Scientist: The target is a type 1 fimbrial protein from Citrobacter.

Target sequence: MKKIISMGILCASIASGAMAAEISNTGITGIAPVDSGCTVKTDTMGVVAVQFSKSGMTLDLIQFLNADKSIMAMPTDFENAGFSTLQQSQANNFIKLGNFYKVHYQLCGQAGYPTLLDIHSVK

Starting minibinder: MEAKDLLKRDAYEILAEMKELLEKYPSKTLARVYRNSRIQFEYEIGVMQNMAANGVDKKIVDKLSLEKIKARREHLEWFKELVKKQ

Folding the sequences together gives this model.
């Protein structure tokens, strides 16, 4: 209970310069939210498949395994998040089959299609 | 026409509408939603095609395809509202 409240307060306190999308060895952050009709979710999920663009340069889709054994297919939008070609390559190397990640995402509209916000490694 | 084939045709009709709106009202947010929608719709088409090819009961494939068509139409209406707020 206290840990959940503290994490929520911490998330709400970080607002300055928010649109600088970043990639590090521990996560991908700073992807701009869609600000209408969306609900934010956080889950720890394992990667069971990835799909690259035809050129192989852009990660198009990550398939995550949910706790209920269903697949969440999460499109990735690193190009429109402002990532350079080098940063997109770094993202491709960060996301590994079989690894678990803490994933922040939005479900938008009645259909609930997901949009990635942040993704962090889990140790 | 089978429901999974209708799912494919309907996807490209919806994406064409979204693309026209994006071209008329360009924004990074709308571009991101459009690209993600295209990727999701194509993934779903592939899932239905793979289920059919692997012998999943046609009634199940049809039901899931029709449910997905409905969801995509709801998504299009949400996208139209997002456009108005840009």
């Amino acid at each position: 209970m206290k840990k959940i409240i503290s994490m929520g307060i911490l998330c709400a306190s970080i607002a300055s310069g928010a649109m600088a999308a970043e990639i590090s060895n521990t996560g991908i952050t700073g992807i701009a939210p869609v600000d209408s009709g969306c609900t934010v979710k956080t889950d720890t999920m394992g990667v069971v498949a990835v799909q690259f663009s035809k050129s192989g340069m852009t990660l198009d889709l990550i398939q995550f395994l949910n706790a209920d054994k269903s697949i969440m297919a999460m499109p990735t939008d690193f190009e429109n998040a402002g990532f350079s070609t080098l940063q997109q390559s770094q993202a491709n190397n960060f996301i590994k089959l079989g690894n678990f990640y803490k994933v922040h995402y939005q479900l938008c509209g009645q259909a609930g299609y997901p949009t990635l916000l942040d993704i962090h490694s889990v140790k | 026409m089978e429901a999974k084939d209708l799912l494919k045709r309907d996807a490209y009709e919806i994406l064409a509408e979204m693309k026209e709106l994006l071209e008329k009202y360009p924004s990074k947010t709308l571009a991101r939603v459009y690209r993600n929608s295209r990727i999701q719709f194509e993934y779903e088409i592939g899932v239905m095609q793979n289920m059919a090819a692997n012998g999943v009961d046609k009634k199940i494939v049809d039901k899931l395809s029709l449910e997905k068509i409905k969801a995509r139409r709801e998504h299009l209406e949400w996208f139209k509202e997002l456009v108005k707020k840009q």

All structures and outcomes here are computed predictions, not laboratory measurements.

What does R32E, in the binder's second helix, do?

Colleague: That candidate is expected to be a much weaker binder. Arg32 hydrogen-bonds to the backbone of target Ala32 and rests against target Asn80. Glutamate cannot donate that bond, and its negative charge may suit this aspartate-bearing surface poorly. No reliable pose emerges, so the starting design remains the baseline.

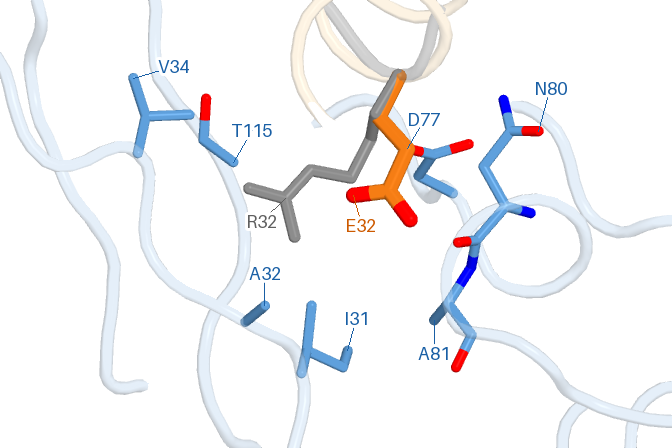
R32E overlaid on the baseline pose near target Ala32 and Asn80, with the old side chain gray, the new one orange and target residues blue. Each close-up shows one of several predicted models, with close polar atoms joined by dashes; the discussion ignores those that don't recur across predictions.

Scientist: What about R35Y/Q40R/Y43R, in the same helix?

Colleague: Again, a far weaker binder is expected. In the baseline, Arg35 forms a salt bridge with target Asp60, Gln40 bonds to the backbone of target Ala73, and Tyr43 lies against target Leu61, Gln63 and Ala73. Removing a charge pair while putting arginines on a largely nonpolar patch could be costly, but the pose is too uncertain to blame any one substitution.

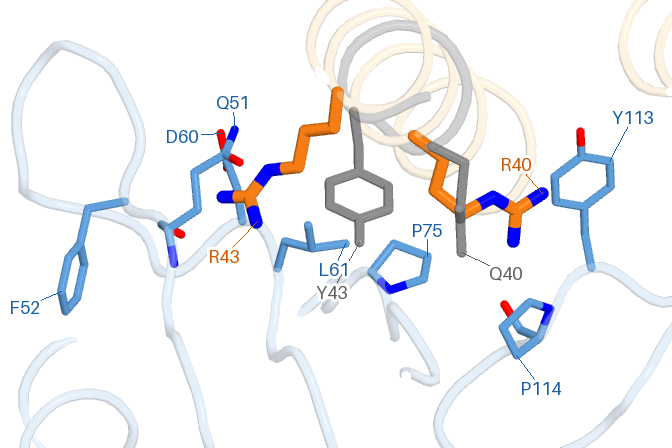
Y43R and Q40R overlaid on the baseline pose near target Leu61, Pro75 and Tyr113.

Scientist: And E74D, in the third helix?

Colleague: Predicted binding is about the same. Glu74 only grazes target Gln110 and Ala111. The shorter aspartate keeps the charge and settles against Gln110, with no evident benefit.

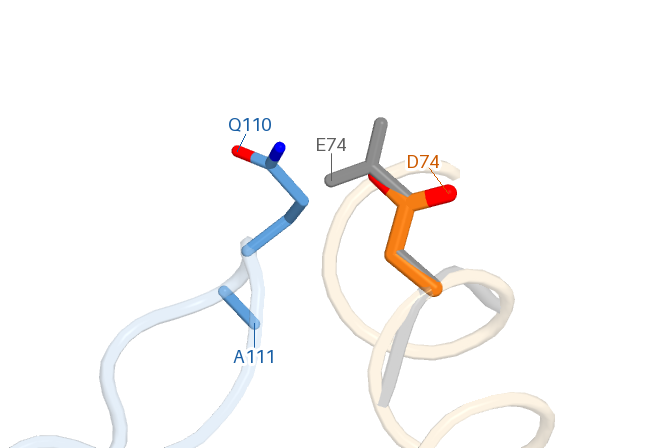
E74D beside target Gln110 and Ala111.

Scientist: How does Y25N/K28P/A71G fare?

Colleague: It is expected to bind much like the baseline. Loop position 25 has no lasting target contact either way. Position 28 still just brushes target Asn80, and position 71 target Ala111 and Tyr113. Proline and glycine can unsettle helices, but they seem tolerated at these peripheral sites.

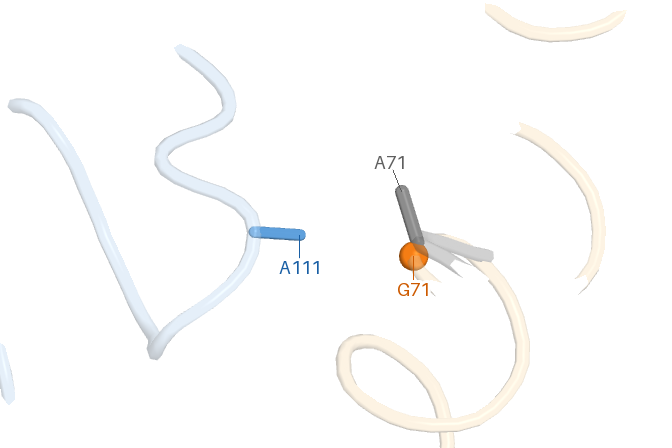
A71G beside target Ala111.

Scientist: What happens with V33S/R35K/F41M?

Colleague: This one is expected to be a weaker binder. Lys35 pairs with target Asp77, whereas Arg35 engages target Asp60 and the Thr76 backbone. Ser33 stays marginal, and Met41 meets target Tyr113 as phenylalanine does. Despite some new contacts, binder Gln40 loses its hydrogen bond to target Ala73, and binder Trp78 and Lys85 lose theirs to target Ser36. That suggests a shifted interface, though the cause isn't isolated.

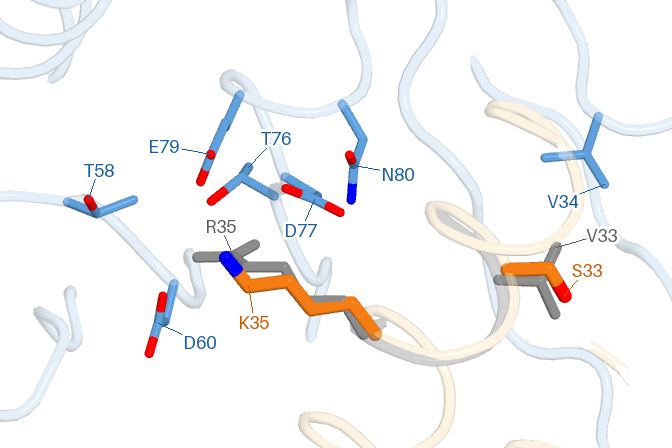
R35K and V33S with target Val34, Asp60, Thr76 and Asp77.

Scientist: Does E74Y make a difference?

Colleague: No real change in binding is predicted. Tyrosine leans on target Gln110, which glutamate hardly reaches. Since a small acid and a large aromatic perform alike, this position probably contributes little.

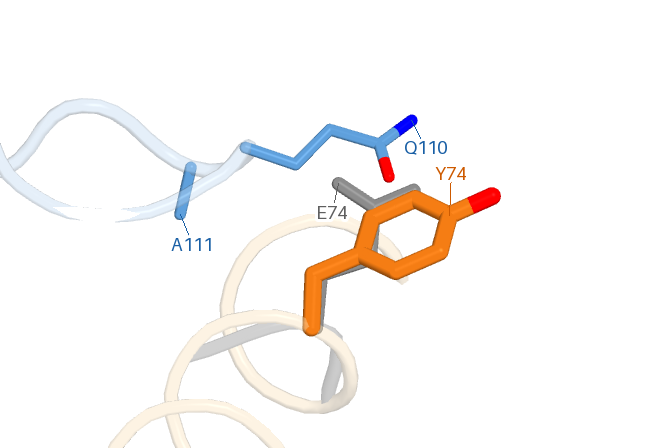
E74Y beside target Gln110 and Ala111.

Scientist: What about Q40M, in the second helix?

Colleague: The candidate is expected to be a stronger binder, and it becomes the baseline. Methionine gives up glutamine's hydrogen bond to the backbone of target Ala73, but nestles against that residue, Pro75 and Tyr113. A flexible, nonpolar side chain plausibly suits those methyl and ring surfaces better than an amide does. Binder Asn36 also gains a bond to the backbone of target Asp77, and binder Ala31 meets target Asn80.

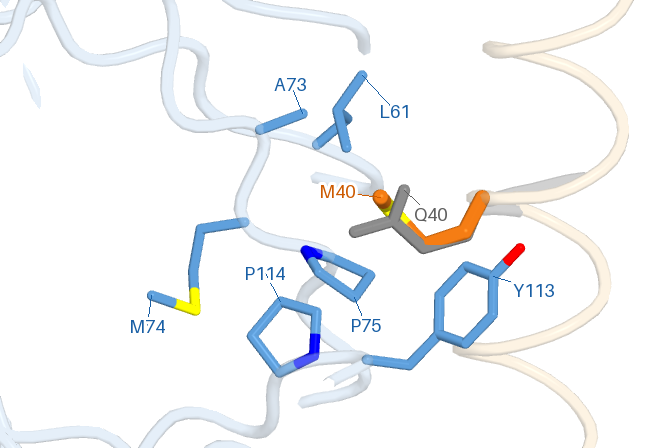
Q40M among target Ala73, Pro75 and Tyr113.

Scientist: And R72I, in the third helix?

Colleague: Expected binding stays level, so it isn't kept. Arginine and isoleucine both only skim target Tyr113, so the charge seems dispensable here.

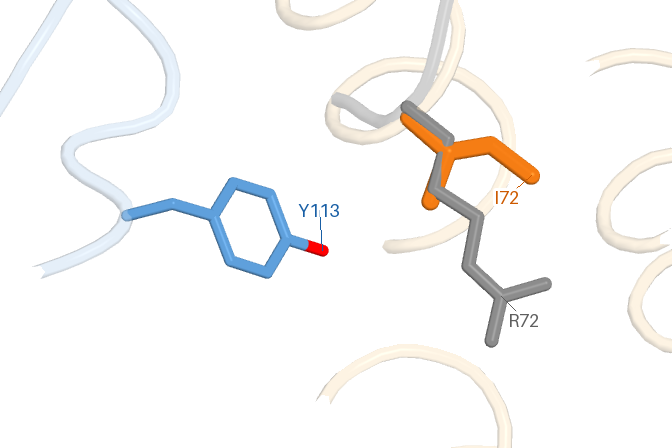
R72I near target Tyr113.

Scientist: How does A31Y/F41Q/Y43F compare?

Colleague: A weaker binder is expected. Phe43 keeps the contacts with target Leu61, Gln63 and Ala73, but lacks the hydroxyl that bonds to Gln63. Tyr31 still meets target Asn80, and Gln41 target Tyr113. Other hydrogen bonds appear, while binder Asn36 loses its bond to target Asp77. The missing hydroxyl or the loss of the ring at 41 could matter, but their effects can't be separated.

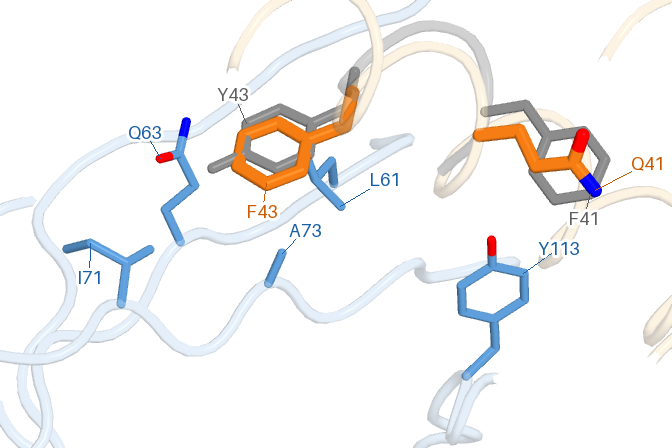
Y43F and F41Q with target Leu61, Gln63, Ala73 and Tyr113.

Scientist: What about F41W alone?

Colleague: It too is expected to be a weaker binder. Tryptophan keeps phenylalanine's contact with target Tyr113 and adds a hydrogen bond to it. However, binder Glu44 no longer nestles against that tyrosine, and binder Ala31 leaves target Asn80. The larger ring may displace its neighbors, costing more than the bond is worth.

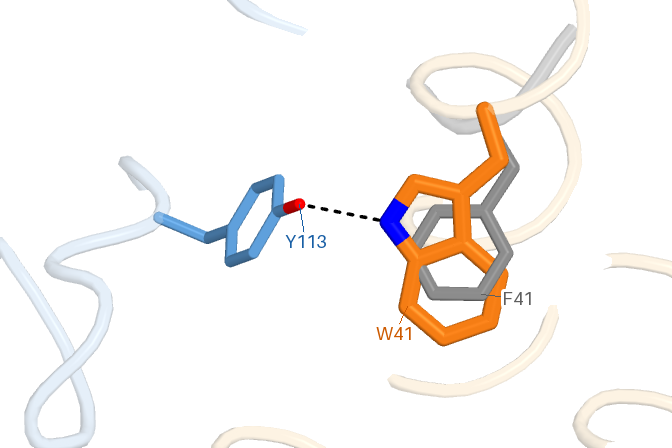
F41W beside target Tyr113.

Scientist: What comes of N36L/L66E/R72I?

Colleague: This combination is expected to be a stronger binder, and all three substitutions enter the baseline. Asn36 touches target Pro75 and bonds to the Asp77 backbone; leucine drops the bond but spreads across Pro75, Thr76 and Asp77. Ile72 now rests on target Tyr113, while position 66 stays off the target. Binder Arg32 trades its bond to target Ala32 for a salt bridge with target Asp35. Leucine's broader coverage is a plausible cause, as R72I alone changes little, but that remains an inference.

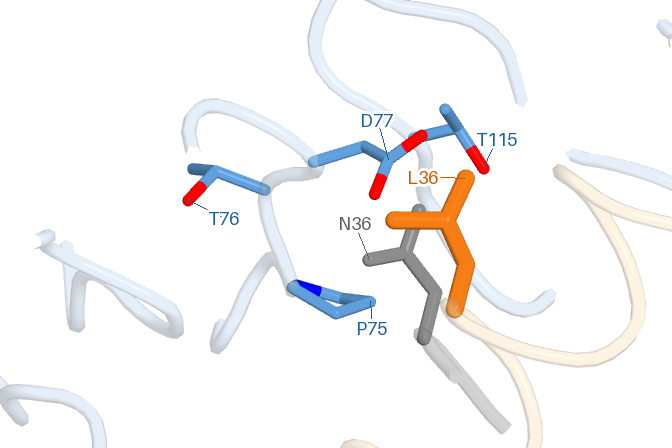
N36L against target Pro75, Thr76 and Asp77.

Scientist: What if M40Q restores the glutamine?

Colleague: That reversal is expected to give a weaker binder. The hydrogen bond to the backbone of target Ala73 returns in place of methionine's nonpolar contact, and binder Arg32 loses its salt bridge with target Asp35. Methionine is thus favored in both backgrounds, probably for its fit to this hydrophobic patch.

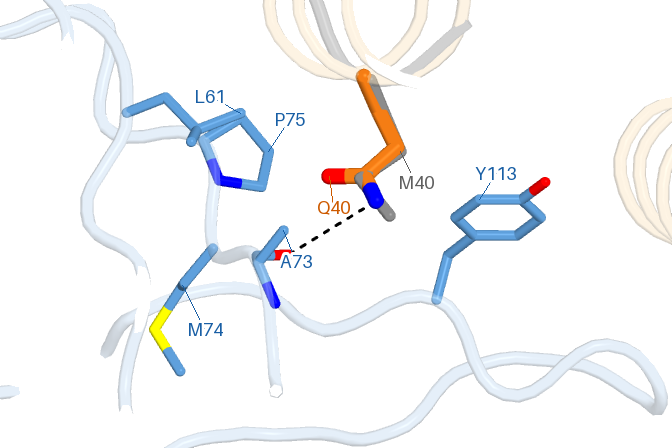
M40Q among target Ala73, Pro75 and Tyr113.

Scientist: And A71E, in the third helix?

Colleague: It is predicted to bind about as well as the baseline. Glutamate keeps alanine's contact with target Tyr113 and reaches target Ala111. On the binder, Phe41 gains contact with that tyrosine while Ile72 loses it, apparently an even trade.

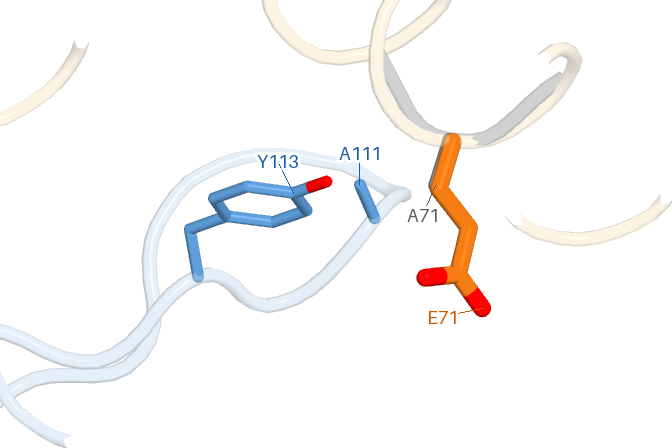
E71 replacing alanine in A71E, beside target Ala111 and Tyr113.

Scientist: What does L36P do in the second helix?

Colleague: The expectation is a much weaker binder. Proline still touches target Pro75 and Asp77 but loses Thr76. Binder Arg35 regains target Asp60, yet Arg32 loses its salt bridge and Tyr43 its bond to target Gln63. Proline lacks the backbone NH a helix relies on, so it may distort the main binding helix.

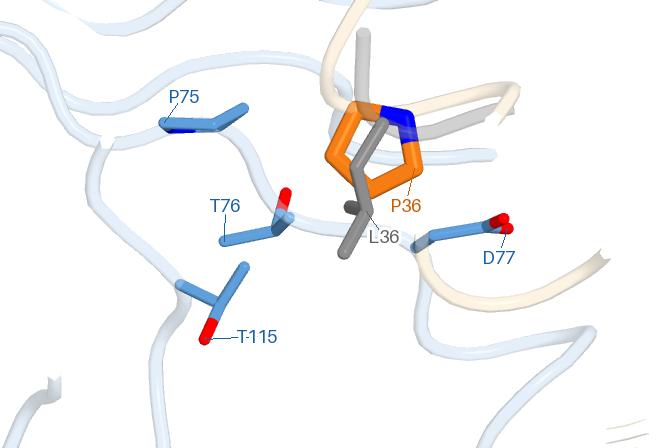
L36P against target Pro75, Thr76 and Asp77.

Scientist: How about H75Q, in the third helix?

Colleague: Predicted strength is essentially unchanged. Glutamine lies against target Tyr113 as histidine does, so a ring seems unnecessary at this position.

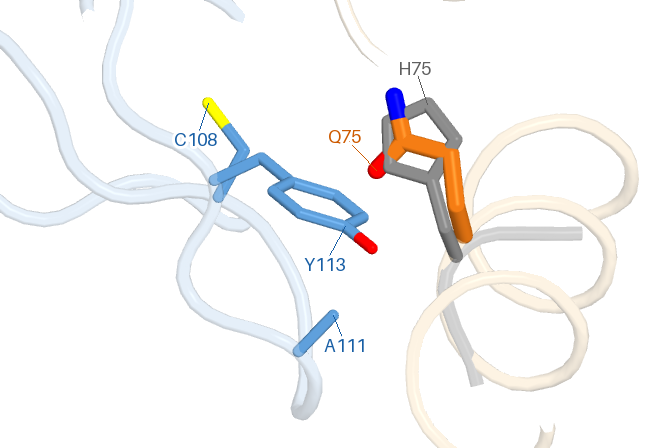
H75Q near target Cys108, Ala111 and Tyr113.

Scientist: And W78Y, further along?

Colleague: A comparable binder is expected. Tyrosine preserves tryptophan's hydrogen bond to the backbone of target Ser36 and its contacts with target Cys108 and Gly109, exchanging Cys38 for Gly37. Either aromatic with a hydrogen-bond donor appears to serve, and the baseline keeps tryptophan.

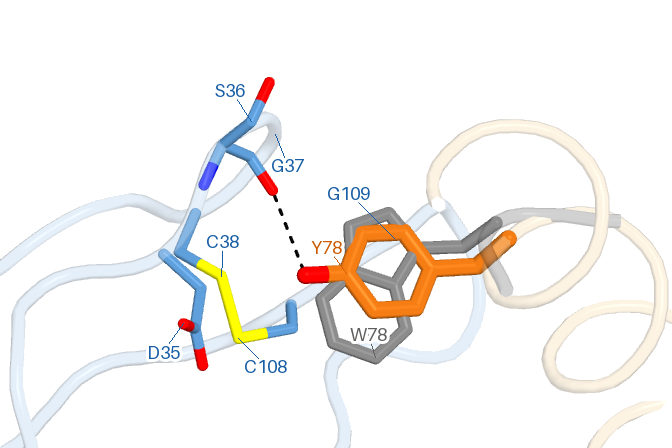
W78Y among target Ser36, Gly37, Cys38, Cys108 and Gly109.

Scientist: Which design comes out best overall?

Colleague: The one carrying N36L/Q40M/L66E/R72I. It has a confidently modeled interface and is expected to be a much stronger binder than the starting design.

Final sequence: MEAKDLLKRDAYEILAEMKELLEKYPSKTLARVYRLSRIMFEYEIGVMQNMAANGVDKKIVDKLSEEKIKAIREHLEWFKELVKKQ

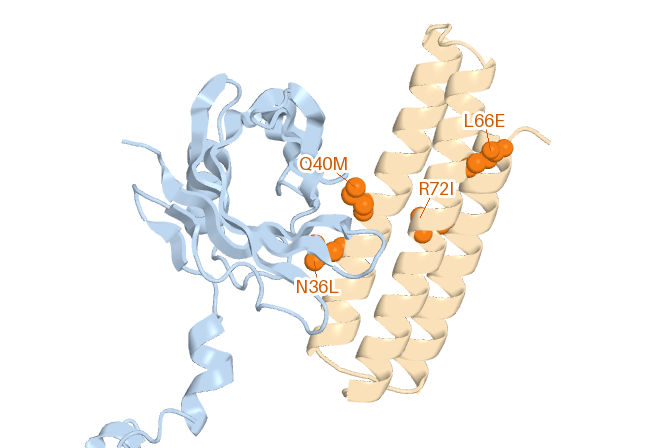
The final complex, with the target pale blue, the binder pale orange and side chains that differ from the start as orange spheres.

Scientist: So what does this target want from a binder?

Colleague: The predictions favor a second helix that lays nonpolar side chains across target Leu61, Ala73, Pro75 and Tyr113. Methionine at binder position 40 has the clearest support, flanked by Ile39 and by Leu36, whose benefit is seen only in combination. Around that core, binder Arg32 and Arg35 pair with target Asp35 and Asp77, and binder Tyr43 bonds to target Gln63, although the substitutions at 35 and 43 all come in groups.

On the third helix, an aromatic donor at 78 suits the target's Ser36 and Cys108 region, while positions 71, 72, 74 and 75 tolerate change. The predictions argue against glutamate at 32, proline at 36, glutamine at 40 and tryptophan at 41. Those last two each add a hydrogen bond yet weaken predicted binding, so close nonpolar fit appears to matter more at the center of this site.